A binder for this site on a RES domain-containing protein has a mixed surface to match: arginines, acidic side chains, hydrophobic patches and loops with exposed backbone. Each calls for different chemistry. None of the binders here has been made or tested, so all structures and binding effects are predictions.

Target: MRFWRICRRRYAAEAASGKGARLYGGRWNSRGLTVVYTSTSLALAAVETFVNLEPNLRPNDLVSIEGEIPEAVEIARVDVKALSANWHQTRDESLRRFGDDWVHAGEQVALLVPSVAIPGEWNLLLNPAHRDFSRINFREPQPFEFDLRMFK

Starting minibinder, 64 residues in three helices: SDELREEALELIRKLKKQYDRDIHAGGSSARSIEISRRYKAEAKALLKKIGIPYEEAAKEVLAE

Each mutant is built from the best design so far, called the reference, and compared with it. Mutations are always in the binder, and the residues they contact are always the target's.

What do L15M, D20N, S29N and A30V do to affinity? Binder L15 touches target L57, D20 pairs with R8 and hydrogen-bonds to Y11, S29 grazes G26, and A30 meets T90 and D92.

Result: They lower predicted affinity. Binder M15 shifts to target E54, and N20 keeps only a hydrogen bond to R8. Losing the salt bridge plausibly contributes.

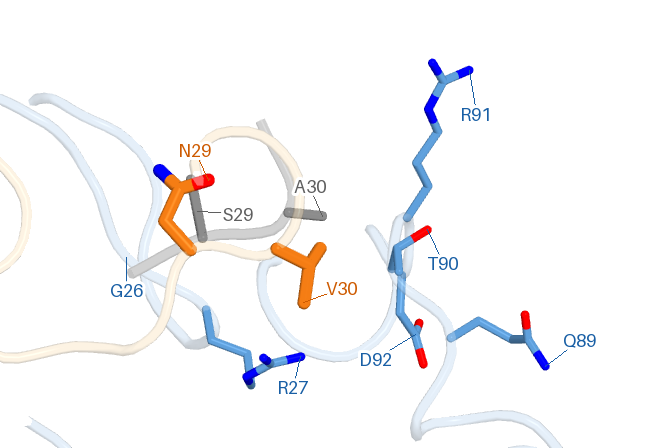
A30V and S29N near target G26, T90 and D92, with old side chains gray, new ones orange and target residues blue. Throughout, dashed lines are the polar contacts of just the one model drawn; only those that persist from model to model count as bonds in the text.

If we introduce I12F, D20E, S29Y and A30Y, does binding go down? Binder I12 rests on target L57, D20 holds R8 and Y11, and S29 and A30 lie near D92.

Result: Yes, predicted binding drops sharply. The tyrosines find contacts, but binder E20 loses target Y11 and F12 only skims L57. The added bulk may disturb the fit.

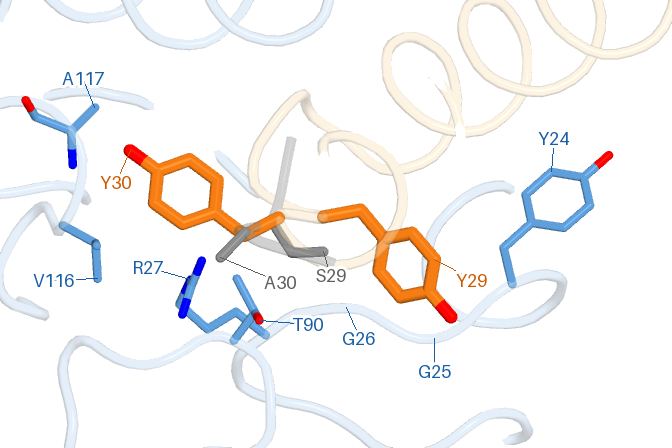
A30Y and S29Y near target G26, R27 and T90, with the old binder laid onto the new pose.

Do L15Y, I23Y, S28D and A30N improve binding? Binder L15 touches target L57, I23 covers C7 and R8, loop residue S28 hydrogen-bonds to N52, and A30 meets T90.

Result: No, predicted binding is far worse. The mutant cannot be placed reliably, so crowding by tyrosine at 23 is only a guess.

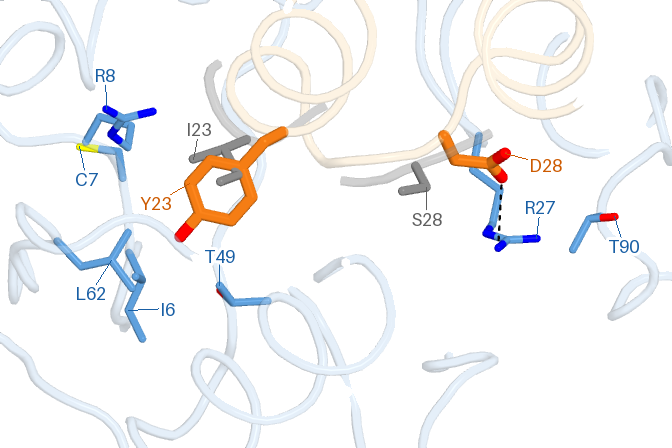
I23Y and S28D near target C7, R8 and R27.

Are A30S, K40A and E55D bad news for binding? In the binder's second helix, A30 meets target T90 and D92, and K40 pairs with E54; in the third, E55 touches N56.

Result: No, predicted binding rises, and this becomes the reference. Binder S30 hydrogen-bonds to the target's T90 backbone, D55 to N56, and Y19 to the N52 and E54 backbones. These bonds may outweigh the salt bridge that A40 gives up.

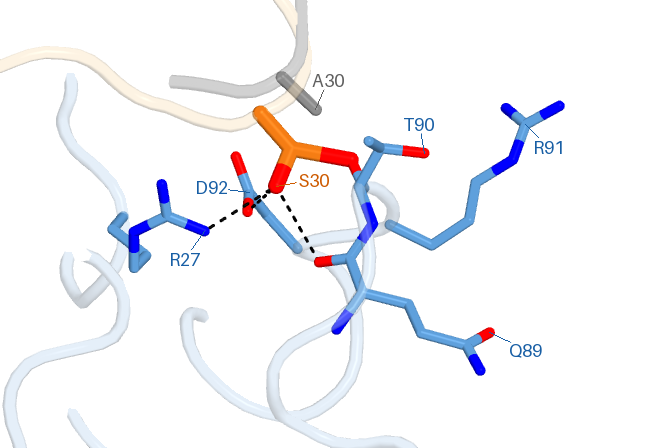
A30S beside target T90, R91 and D92.

Would L15W, R37W and K44P make the binder better? Binder L15 touches target L57, R37 hydrogen-bonds to N52, and K44 pairs with E54.

Result: Probably not; it looks far worse, with no dependable complex. Two polar partners are removed, and proline may break the second helix.

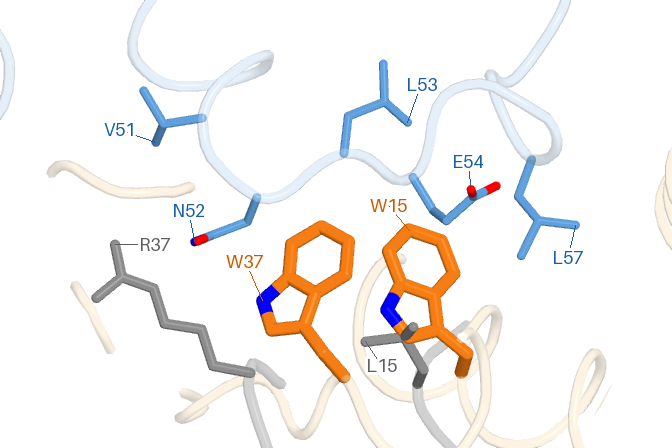
L15W and R37W near target N52, E54 and L57.

Are R21E, I23K and I33F favourable or unfavourable? Binder R21 lies on target Y24, I23 nestles among C7, R8, T49, P59 and L62, and I33 touches N52.

Result: Strongly unfavourable in the prediction. The binding geometry is uncertain, but lysine at 23 would bring positive charge into a largely nonpolar patch beside an arginine.

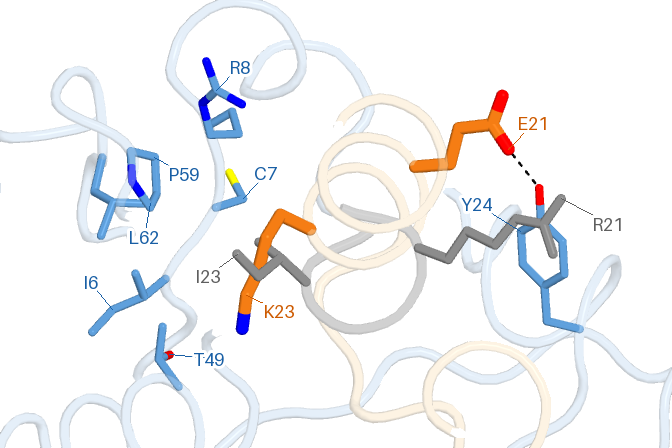
I23K and R21E near target C7, R8 and Y24.

What do I12K, K16E, I23S and A25V do to affinity? Along the binder's first helix, I12 touches target L57, K16 grazes it, I23 covers the C7 patch, and A25 sits against G20.

Result: They greatly lower predicted affinity, and no clear placement emerges. Polar residues at 12 and 23 probably sacrifice hydrophobic contact, while valine may crowd target G20.

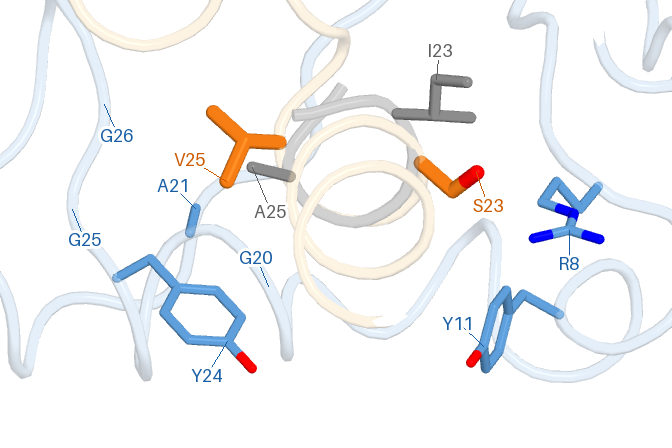
I23S and A25V near target R8, G20 and A21.

If we introduce A25T, S30K and Y54L, does binding go down? Binder A25 abuts target G20, S30 bonds to the T90 backbone, and Y54 leans on E54.

Result: Yes, predicted binding falls steeply. No trustworthy contacts explain it, though a branched side chain may lack room at 25.

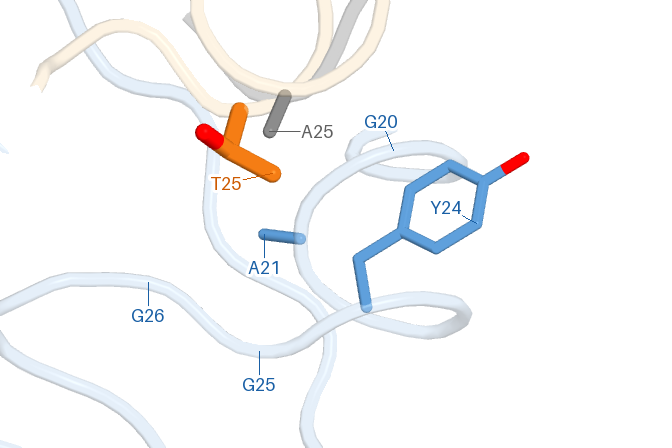
A25T beside target G20, A21 and Y24.

Do H24Y, S28P, R31E and D55E improve binding? Binder H24 contacts target R5, Y11, E14, G20 and Y24; S28 grazes R27, R31 grazes T90, and D55 hydrogen-bonds to N56.

Result: Yes, predicted binding goes up, making this the reference. Binder Y24 keeps the histidine's contacts and also lies against target E14 and K19, while E31 forms a salt bridge with R96. Either gain could offset the lost hydrogen bond to N56, and proline may stiffen the loop.

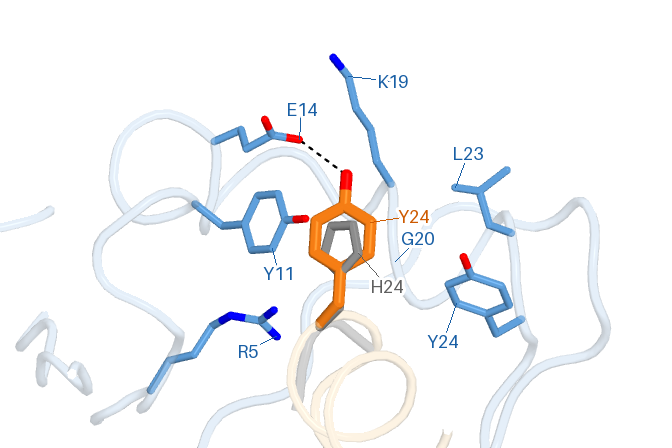
H24Y among target Y11, E14, K19 and Y24.

Are R21P, A25S, I33N and L62I bad news for binding? The original residues touch target Y24, G20, N52 and L57, respectively.

Result: Yes, predicted binding suffers badly, and the complex is unresolved. Proline may disrupt the end of the first helix, where many contacts cluster.

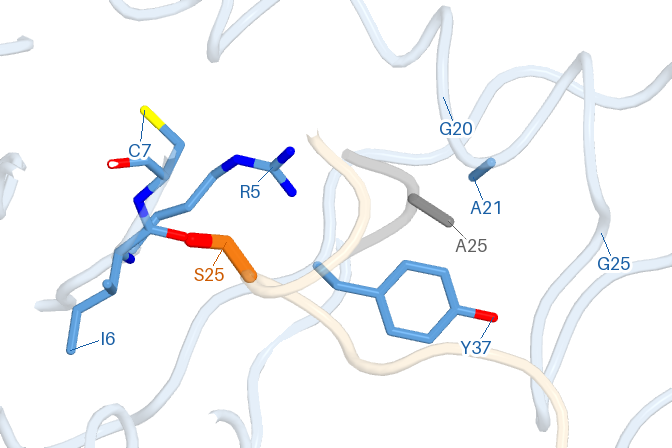
A25S near target G20, A21 and Y37, with the mutant laid onto the earlier design's pose.

Would Y24D, S30G, A58V and L62K make the binder better? Binder Y24 spans target Y11, E14 and K19, S30 bonds to T90, A58 touches N56, and L62 touches L57.

Result: Probably not; it looks worse. Binder D24 retains only its backbone bond to target R5, and G30 loses T90. New bonds from K62 to the target's N56 and R58 backbones apparently cannot compensate.

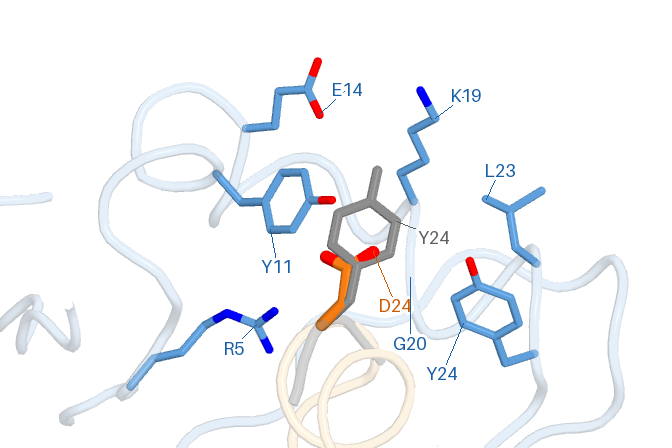
Y24D near target R5, Y11 and E14.

Are Y19Q, D22N, S32A and A40K favourable or unfavourable? Binder Y19 bonds to the target's N52 and E54 backbones, A40 touches E54, and D22 and S32 have no lasting contacts.

Result: Favourable in the prediction, so this becomes the reference. Binder Q19 bonds to the target's E54 and L57 backbones, and K40 restores the E54 salt bridge. Elsewhere, binder D20 gains target R10, G27 bonds backbone to backbone with R27, and S30 leaves T90. The richer polar network probably helps, though no single mutation can take credit.

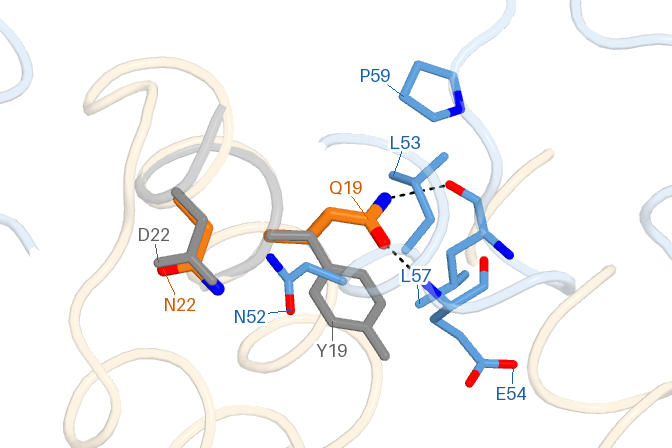
Y19Q and D22N with target N52, E54 and L57.

What do K16S, I35K and K59A do to affinity? Binder K16 only brushes target L57, and the other two make no stable contact.

Result: They leave predicted affinity about unchanged, and the reference stays. The replacements are just as peripheral, which likely explains the tolerance.

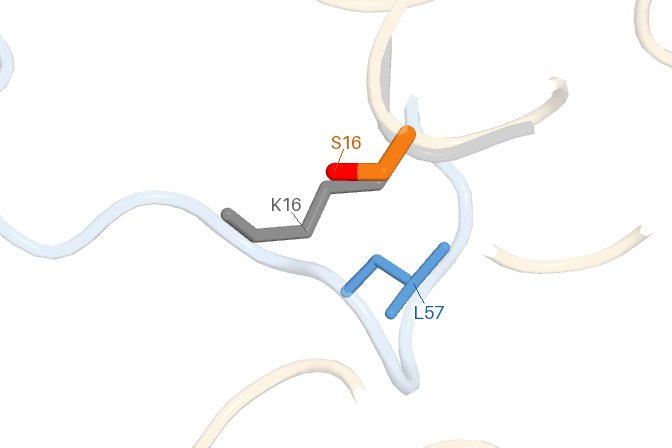
K16S beside target L57.

If we introduce L15N, Y24W, E55R and L62Y, does binding go down? Binder L15 and L62 share target L57, Y24 hydrogen-bonds to E14, and E55 skims N56.

Result: Yes, predicted binding drops. Tryptophan preserves the packing but lacks the E14 hydrogen bond. Binder N15 and I12 lose target L57, and Q19 loses its backbone partners, so the cost may be spread out.

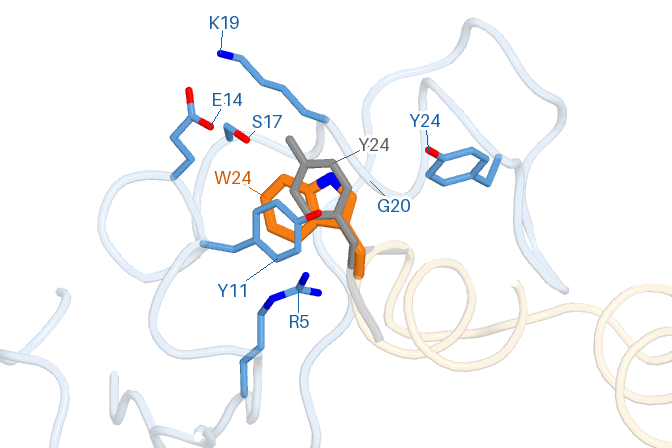
Y24W among target Y11, E14 and K19.

Do R21H, Y24N and G26W improve binding? Binder R21 touches target Y24, the tyrosine at 24 covers Y11, E14 and K19, and loop residue G26 grazes R5 and Y37.

Result: No, predicted binding is much worse. Binder W26 reaches target Y37, A45 and E48, but N24 sheds most of the ring's contacts and S30 loses its bonds to D92. Tryptophan may displace the loop.

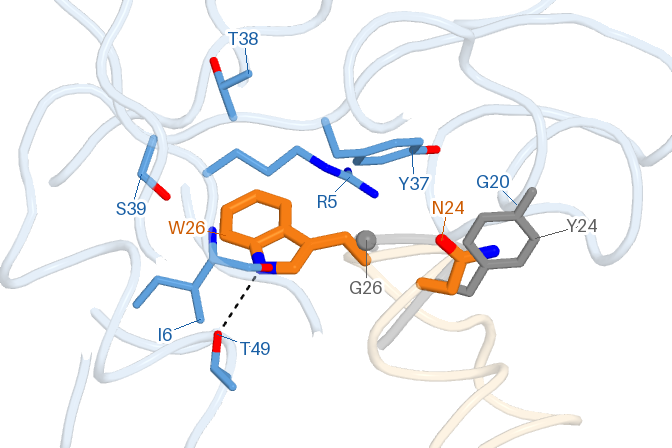
Y24N and G26W near target R5, G20 and Y37.

Are D20E, Y24I, A25G and G27Q bad news for binding? Binder D20 holds target R8, R10 and Y11, Y24 bonds to E14, A25 skims G20, and G27 bonds to the R27 backbone.

Result: Yes, predicted binding suffers. The salt bridges and backbone bonds survive, but binder E20 loses target Y11, and I24 loses E14, K19 and G20. Charge alone may not suffice at 20.

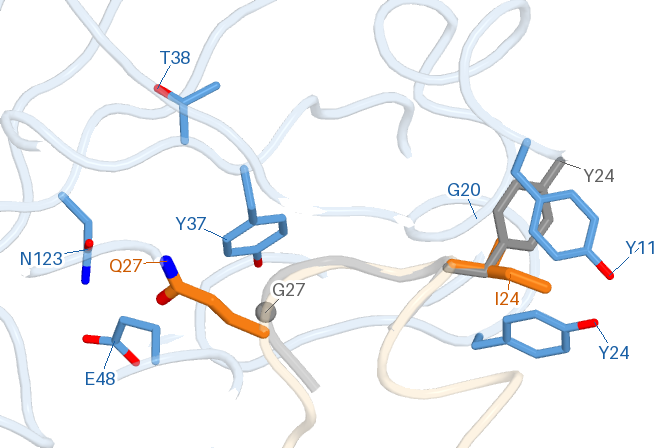
Y24I and G27Q near target Y11, Y24 and Y37.

Would R21E, Y24Q and E31M make the binder better? Binder R21 and Y24 both touch target Y24, and E31 pairs with R96 while sitting close to acidic D92.

Result: Probably not; it looks unchanged, and the reference stays. Binder Q24 loses target E14 and K19 but still meets Y11, G20 and Y24, so a ring is not indispensable. M31 removes both an attraction and a repulsion, which may cancel.

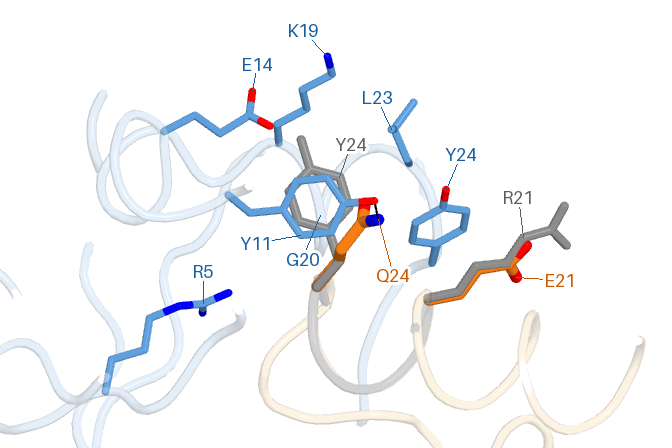
Y24Q and R21E near target Y11, G20 and Y24.

Are Q19Y, R21E, Y24N and S30A favourable or unfavourable? Binder Q19 bonds to the target's E54 and L57 backbones, R21 touches target Y24, the tyrosine at 24 covers Y11 and G20, and S30 bonds to D92.

Result: Unfavourable in the prediction. The hydrogen bonds from 19 and 30 disappear, and binder N24 falls short of target G20. Each loss could contribute.

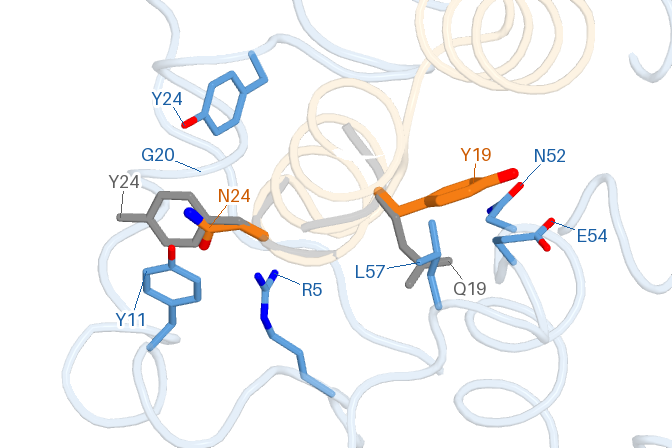
Y24N and Q19Y near target Y11, G20, E54 and L57.

What do R21E, K40P, E55H and L62A do to affinity? Binder R21 touches target Y24, K40 pairs with E54, E55 grazes N56, and L62 rests on L57.

Result: They lower predicted affinity. Binder P40 and A62 hardly reach their partners. An earlier mutant improves without the salt bridge at 40, so helix strain or lost packing on target L57 may matter more.

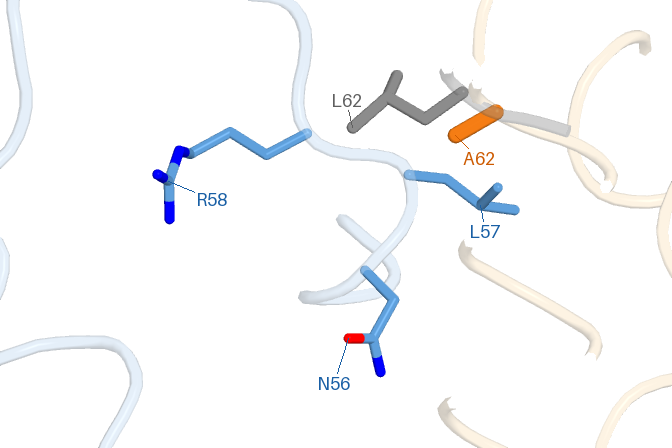
L62A beside target N56, L57 and R58.

The best design carries Y19Q, D22N, H24Y, S28P, A30S, R31E and S32A, with K40 and E55 restored. It is predicted to bind far better than the start, through a confidently modelled interface.

Final sequence: SDELREEALELIRKLKKQQDRNIYAGGPSSEAIEISRRYKAEAKALLKKIGIPYEEAAKEVLAE

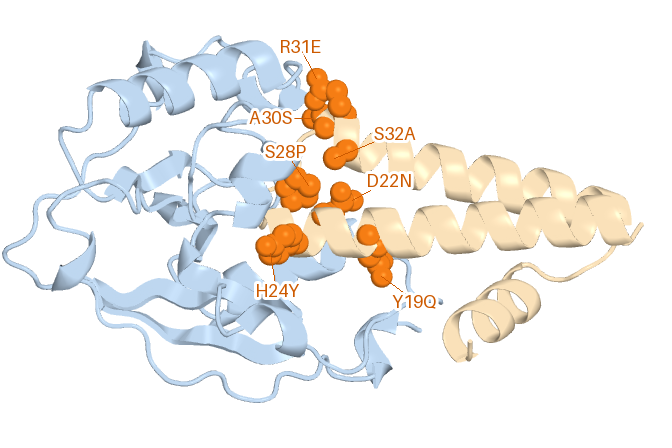
The final complex, with the target pale blue, the binder pale orange and side chains that differ from the start as orange spheres.

The predictions favour an interface carried mainly by the binder's first helix: glutamine at 19 for the target's E54 and L57 backbones, aspartate at 20 for R8, R10 and Y11, and isoleucine at 23 for C7 and R8. Position 24 suits tyrosine, which combines broad packing with a hydrogen bond to target E14, although glutamine is tolerated in one combination. Around these, they favour aliphatic residues at 12, 15 and 62 against target L57, serine at 30 for D92, and lysine at 40 for E54.

They disfavour proline within the helices, bulk at 25, 26 or 30, and short polar side chains at 24. Because every mutant changes several residues, each of these preferences remains an inference.